The binder covers a largely nonpolar surface of a DJ-1/PfpI family protein from Paraburkholderia, formed by a helix and loop near the N-terminus and by helices near the C-terminus, with charged residues along one edge. All structures and binding outcomes here are predictions from modeled complexes, and none is a measurement.

Target sequence: MQVAMMLYAGFRLLEVTGPMDVFHEANRLCGATLYEQHLVGTSPGPVLCSSGLAVGTTECLSDVRTAFDIVVVPGSPLIGSGREHRELVRWLGDAGCRVRRLASVSNGAFLLARAGLADRRCLKDGNVYSSRGVGDAIQMALAFVREDLGEAFARSIVKSLSSQP

Starting binder, an 84-residue minibinder: GLSEGEKELKEAFKEALRKAYKAKSEKEAKEALKEYKEAFLKLKDKGLLDESERRASAIAIKAIEKEKNIKNSLSKFAKIMLAN

Co-folded model of the target and the binder:
């Protein structure tokens, strides 16, 4: 499974790292790369999250050659300021119907709407998912693992991520 | 329910997972993976896998085949699958 985390200036770090750790834990429990994770930036070089951490990327949008099975679009407190996400919106519009699961977290859904992907009547297989925030993003990623690998895997991830003895 | 031939295919699939869990060498693990893939394809072609079993097997086979050493990955996957 090819997974892209979309990084753009001002993204909420936890809305990426929550789902990322779910997929990573699936890989760790299996001892194989079940989910190959890509950190896709809107431009070359590190991307600054809203809380001030510069996050390295695996590639930028102009260099994408991978057909992704899952794309995660985080939210940002800076959404609504306009032009800074035009390349991402265009890319989502061009590629979004070919992604098996196109997911947004919180107000990241506005980027999908700007790309023309909010109207389910325009989607042939209902591949667009949304979550309200970080907790729902983790549950959404667990739902993807449950669909892909079954209840036993999803339960094992929950146990592993739990601090319960 | 299931025909005798279909019951045999399902048992071969479970037995391939048991061999995968118990594999003690890379040679044994490669043989167990081959048997698991063969059983998986037969069940898939007859529509005897639910959607979760089909997806999990396809994803795991593809990922495990890319590993240089497959014994531990195959054993961990088989342990999880046999638990349910």
């Amino acid at each position: 499974m090819q997974v892209a985390m979309m990084l753009y200036a001002g993204f909420r770090l936890l809305e990426v790292t929550g789902p990322m750790d779910v997929f990573h834990e699936a890989n760790r429990l299996c001892g194989a790369t079940l989910y190959e994770q890509h950190l896709v930036g809107t431009s070359p070089g590190p991307v600054l999250c809203s809380s001030g951490l510069a996050v390295g990327t695996t590639e930028c949008l102009s260099d994408v050659r991978t057909a992704f099975d899952i794309v995660v679009v985080p939210g940002s407190p800076l959404i609504g300021s306009g032009r800074e996400h035009r390349e991402l919106v265009r890319w989502l519009g061009d590629a979004g119907c070919r992604v098996r699961r196109l997911a947004s977290v919180s107000n990241g859904a506005f980027l999908l709407a700007r790309a023309g992907l909010a109207d389910r009547r325009c989607l042939k297989d209902g591949n667009v998912y949304s979550s309200r925030g970080v907790g729902d993003a983790i549950q959404m990623a667990l739902a993807f693992v449950r669909e892909d690998l079954g209840e036993a895997f999803a339960r094992s991830i929950v146990k592993s991520l739990s601090s319960q003895p | 329910g299931l025909s005798e031939g279909e019951k045999e295919l399902k048992e071969a699939f479970k037995e391939a997972l048991r061999k995968a869990y118990k594999a003690k060498s890379e040679k044994e693990a490669k043989e167990a993976l081959k048997e698991y893939k063969e059983a998986f394809l037969k069940l898939k072609d007859k529509g005897l896998l639910d959607e979760s079993e089909r997806r999990a097997s396809a994803i795991a086979i593809k990922a495990i085949e890319k590993e240089k050493n497959i014994k531990n990955s195959l054993s961990k996957f088989a342990k999880i699958m046999l638990a349910n």

The binder approaches with its third and fourth helices and the loop between them. Each step makes one or more swaps in the parent sequence, meaning the best design so far, and is compared with it. Residues belong to the binder unless assigned to the target.

In the first step, p.Ala63Met with p.Phe77Met appears to impair binding to the target severely. In the parent, Ala63 on helix 3 rests against target Leu34, and Phe77 on helix 4 against target Phe153. The variant has no reliable pose. Crowding at 63 and loss of the ring at 77 are both plausible causes, and this step cannot separate them.

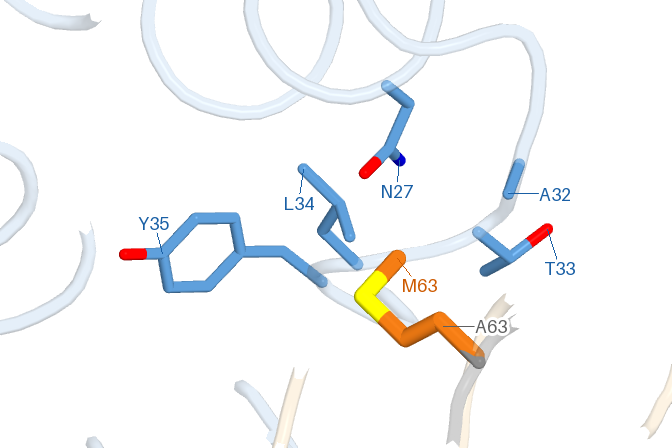
The p.Ala63Met variant overlaid on the parent's pose near target Ala32, Thr33 and Leu34, with the old side chain gray, the new one orange and target residues blue. Throughout, dashed lines are the polar contacts of just the one model drawn; the text follows the consensus of the predictions, so the two can differ.

Taken together, p.Arg55Gln and p.Glu67His appear to disfavor binding strongly. Arg55 on helix 3 lies against target Glu147 and Asp148, although the like charges of target Arg100 and Arg101 are close. Glu67, in the loop, touches target Ala32. Glutamine gives up a charge suited to the acidic pair, but either swap could explain why the model finds no settled complex.

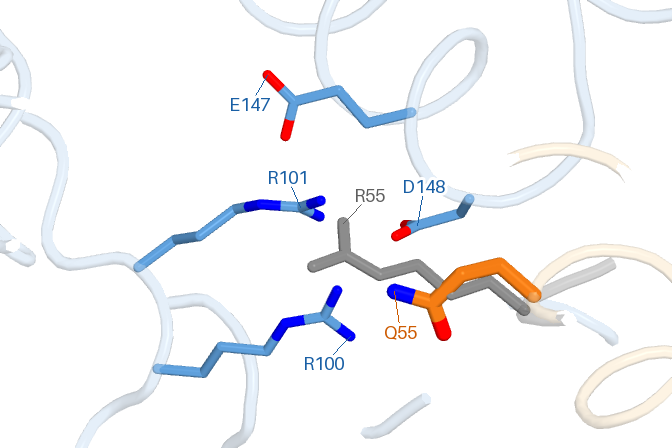
The p.Arg55Gln swap with target Arg100, Arg101, Glu147 and Asp148.

Per the model, p.Ser73Lys probably lowers affinity for the target by a wide margin. Ser73 on helix 4 hydrogen-bonds to the backbone of target Gly31. Lysine carries its polar group much farther out and presumably cannot reproduce that close contact. No dependable pose emerges.

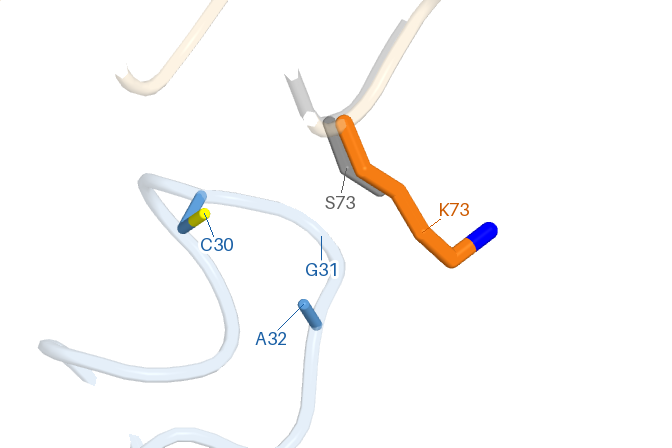
The p.Ser73Lys swap with target Cys30, Gly31 and Ala32.

The swap p.Glu67Trp appears to impair binding greatly. A flexible, charged side chain beside target Ala32 becomes a large, rigid ring system, and the binder's placement becomes uncertain. This loop position may accommodate aromatic bulk poorly.

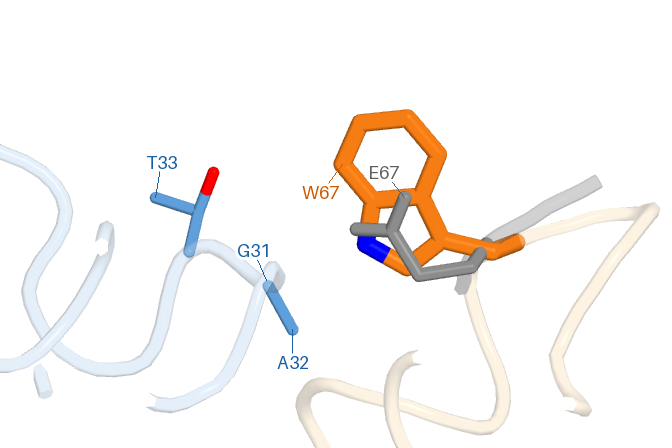
The p.Glu67Trp swap with target Gly31, Ala32 and Thr33.

As a pair, p.Ala56Ser and p.Ile80Val appear to be roughly binding-neutral. Ser56 on helix 3 keeps alanine's packing with target Leu149 and its backbone-to-backbone hydrogen bond with target Asp148, which needs no particular side chain. Val80 on helix 4 still meets target Ala152 and Phe153. Ile64 and Phe77 gain contact with target Cys30, and Glu67 bonds to the backbone of target Thr33, without a net predicted benefit. The parent sequence stands.

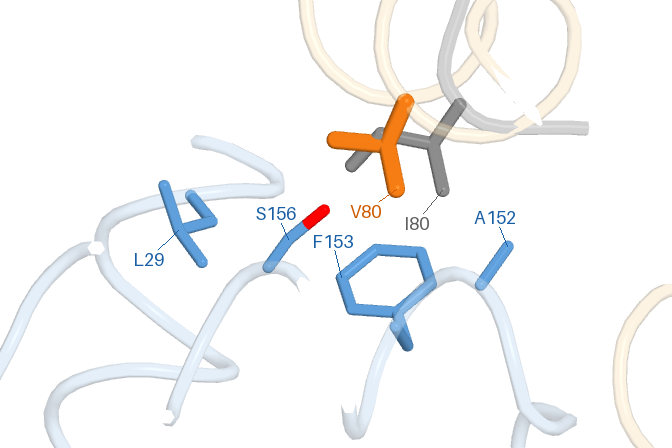
The p.Ile80Val swap with target Leu29, Ala152, Phe153 and Ser156.

Per the model, p.Ser73Met probably lowers affinity sharply. Methionine has no hydroxyl to offer the backbone of target Gly31, and the complex is again unresolved. Because methionine is uncharged, the earlier result with lysine is unlikely to reflect charge alone.

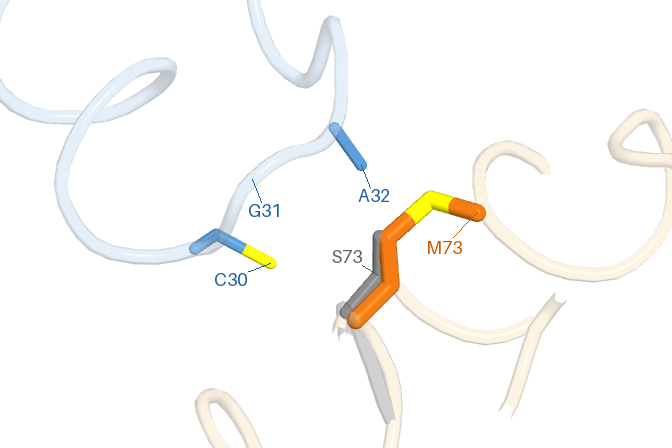
The p.Ser73Met swap with target Cys30, Gly31 and Ala32.

The swap p.Ser73Gly appears to impair binding, though less severely than lysine or methionine. Glycine adds no bulk, yet it also yields no reliable pose. The series suggests that losing the hydroxyl's bond to target Gly31 is costly and that a long side chain adds to the cost. Glycine may also loosen the helix.

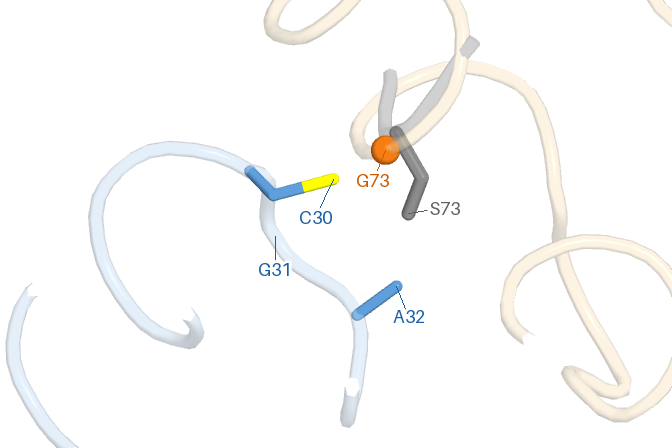
The p.Ser73Gly swap with target Cys30, Gly31 and Ala32.

In combination, p.Ala60Met and p.Ala63Leu appear to disfavor binding strongly. Both alanines face target Leu34 from helix 3, with Ala60 only grazing it. Larger nonpolar groups might seem suited to a leucine, but the model cannot place this variant with confidence. The gap may be too narrow for one or both.

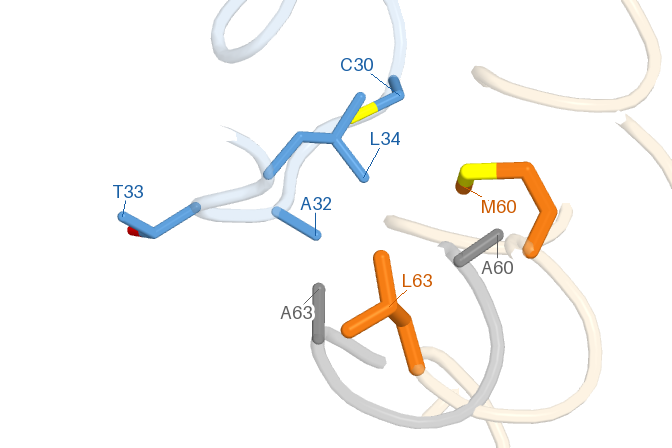
The p.Ala60Met and p.Ala63Leu swaps with target Cys30, Ala32, Thr33 and Leu34.

Per the model, p.Ser52Ala probably leaves affinity about unchanged. Ser52 on helix 3 only brushes target Asp148, Leu149 and Gly150, and alanine is similarly marginal beside target Glu147 and Asp148, so the hydroxyl seems dispensable. Ile80 newly reaches target Leu29 and Met81 reaches target Phe153, but the swap is not kept.

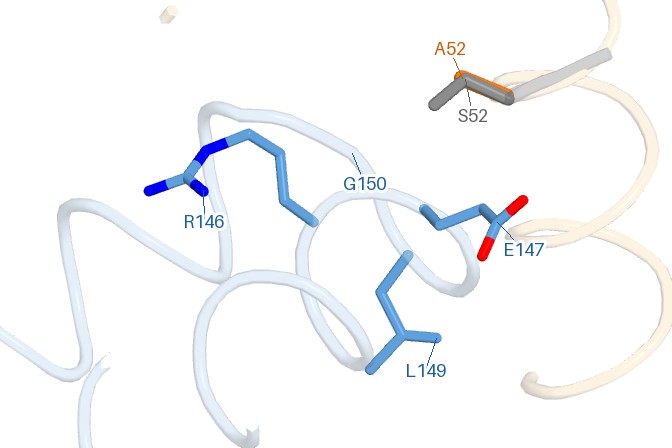
The p.Ser52Ala swap with target Arg146, Glu147, Leu149 and Gly150.

The pair p.Ala63Ile and p.Phe77Tyr appears to impair binding severely. Isoleucine puts a branched group where a methyl met target Leu34, while tyrosine adds a hydroxyl to the ring that met target Phe153. No trustworthy pose results, and either addition could be responsible.

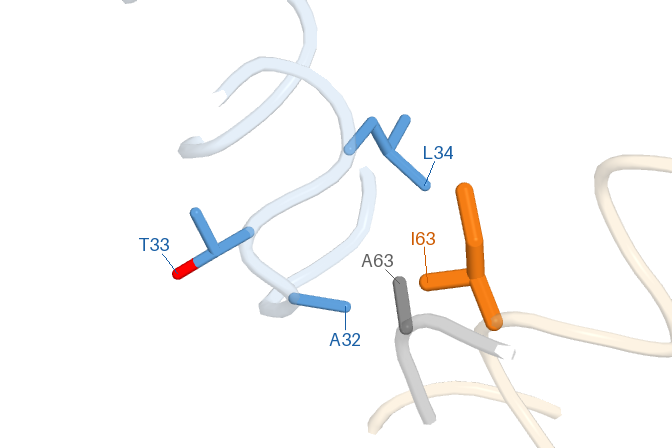
The p.Ala63Ile swap with target Ala32, Thr33 and Leu34.

Taken on its own, p.Phe77Ser appears to disfavor binding strongly. Small, polar serine cannot replace the aromatic packing against target Phe153, and the variant lacks a well-defined complex. With position 77 now changed in isolation, the ring looks like an important nonpolar anchor.

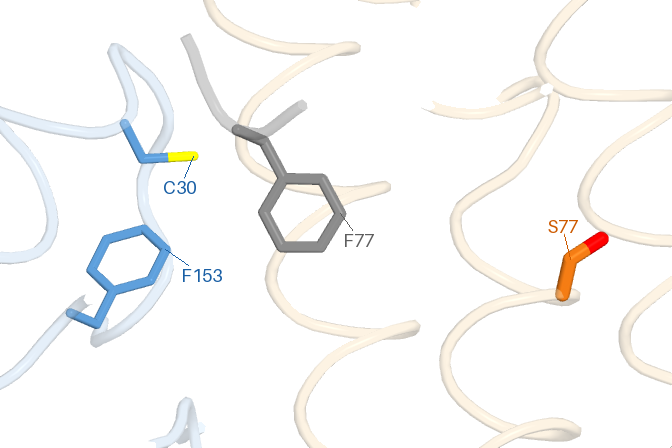
The p.Phe77Ser variant overlaid on the parent's pose, with target Cys30 and Phe153.

Per the model, p.Ala60Gly probably boosts affinity for the target. Glycine, like alanine, only grazes target Leu34, and the gains lie elsewhere. Phe77 now meets target Cys30, and the terminal Asn84 hydrogen-bonds to the backbone of target Leu149 and Ala152. Glycine usually costs helix stability, but removing the methyl may let the binder settle more closely here. This variant becomes the parent sequence.

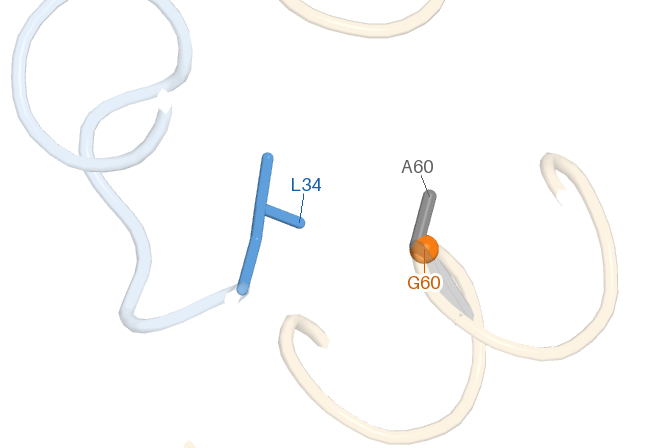
The p.Ala60Gly swap with target Leu34.

The swap p.Ala63Arg appears to impair binding greatly. A long, charged side chain replaces the methyl against target Leu34, and no convincing pose remains. Only this step isolates position 63, but every larger residue tried there accompanies a steep predicted loss, which points to limited room.

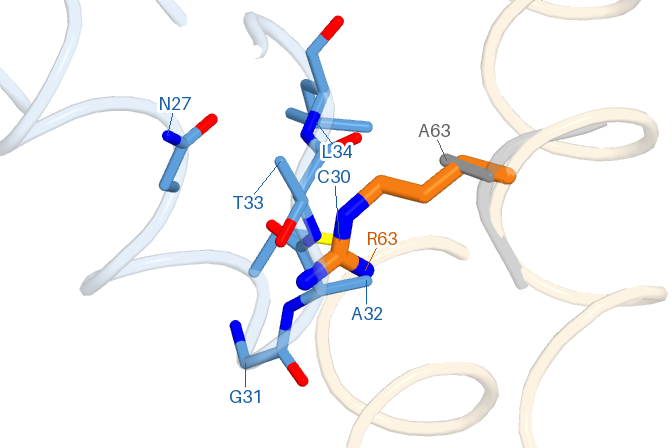
The p.Ala63Arg variant overlaid on the parent's pose near target Cys30, Ala32, Thr33 and Leu34.

By itself, p.Ile59His appears to disfavor binding strongly. Ile59 on helix 3 sits among target Met1, Leu34, Asp148 and Leu149, bridging the two ends of the target chain. A flat, polar imidazole is probably a poor match for this mostly hydrophobic site, and the binder's position becomes unclear.

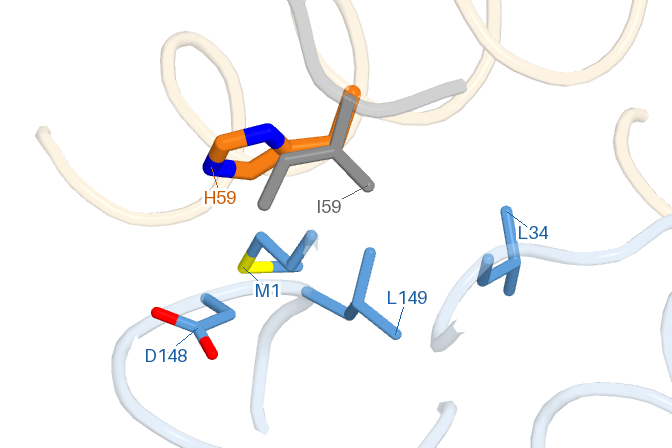
The p.Ile59His swap with target Met1, Leu34, Asp148 and Leu149.

Per the model, p.Leu74Phe with p.Ala83Gln probably boosts affinity. Both lie on helix 4. Position 74 has no persistent target contact before or after, and Gln83 lightly touches target Ala152, as alanine did, and also target Arg155. Met81 gains packing on target Phe153, while Asn84 loses its bond to target Leu149. These contacts do not clearly explain the result, and neither swap can be credited alone. Both enter the parent sequence.

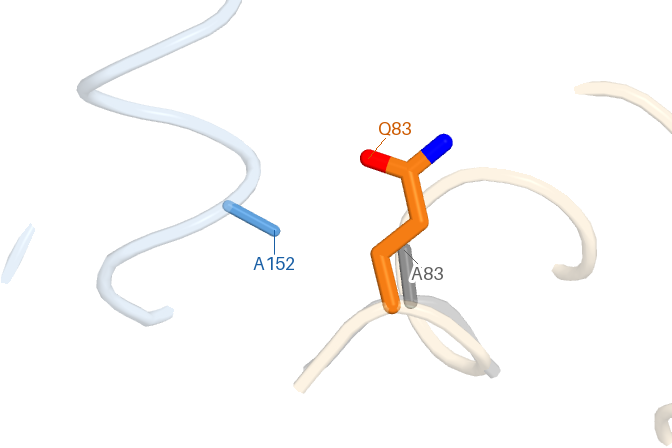
The p.Ala83Gln swap with target Ala152.

The swap p.Met81Gln appears to improve binding to the target. On helix 4, methionine's packing against target Phe153 gives way to a hydrogen bond with the backbone of target Leu149. Glutamine has a similar reach but ends in an amide, and it may help by satisfying the backbone that Asn84 has released. It is carried forward.

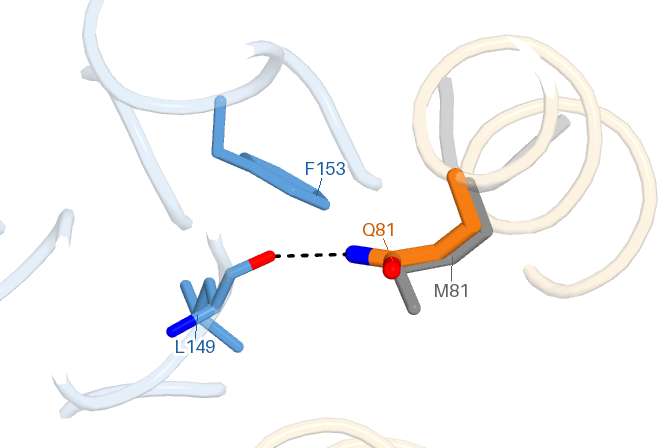
The p.Met81Gln swap with target Leu149 and Phe153.

Together, p.Arg55Tyr and p.Ile64Ser appear to disfavor binding strongly. In this parent, Arg55 forms salt bridges with target Glu147 and Asp148. Tyrosine lies against target Arg100 and Asp148 but has no charge to sustain those bridges. On the same helix, Ser64 loses isoleucine's light contact with target Ala32, and the bond from Ser73 to target Gly31 also disappears. The lost polar contacts are a plausible cause, although the swaps' separate effects are unknown.

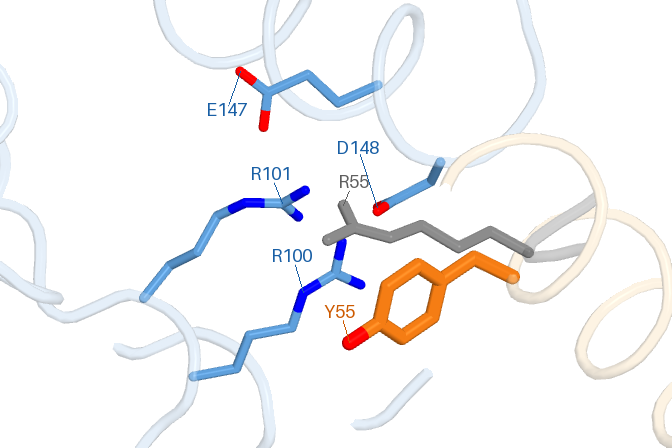
The p.Arg55Tyr swap with target Arg100, Arg101, Glu147 and Asp148.

The best design overall carries p.Ala60Gly, p.Leu74Phe, p.Met81Gln and p.Ala83Gln. It is predicted to bind far better than the starting binder, and its interface is modeled with confidence.

Final binder: GLSEGEKELKEAFKEALRKAYKAKSEKEAKEALKEYKEAFLKLKDKGLLDESERRASAIGIKAIEKEKNIKNSFSKFAKIQLQN

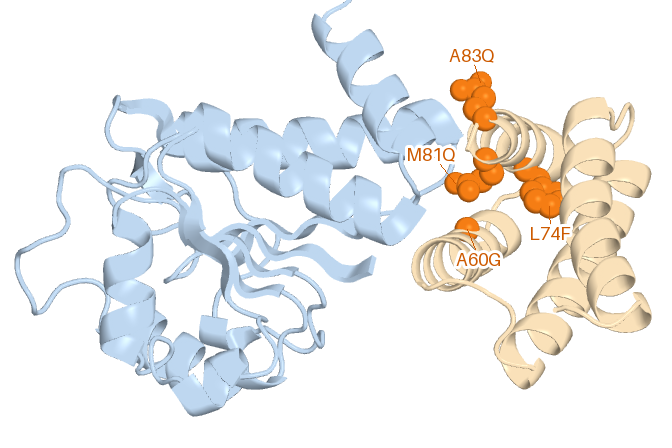
The whole final complex, with the target pale blue, the binder pale orange and the side chains that differ from the start as orange spheres.

For this target, the predictions favor a close-fitting nonpolar center. Position 59 suits a branched hydrophobic residue among target Met1, Leu34 and Leu149, and position 77 suits phenylalanine against target Cys30 and Phe153. Very small residues are preferred opposite target Leu34, namely glycine at 60 and alanine at 63. Modest variation seems tolerated at 52, and jointly at 56, beside target Asp148 and Leu149, and 80, beside target Ala152 and Phe153.

Around that center, the predictions favor polar groups that reach the target backbone: serine at 73 for target Gly31 and glutamine at 81 for target Leu149, with Asn84 bonding to target Glu151 and Ala152 in the final model. Arginine at 55 complements target Glu147 and Asp148, though it is never varied alone. The models argue against bulk at 63, tryptophan at 67, loss of the hydroxyl at 73, and polar replacements at 59 or 77.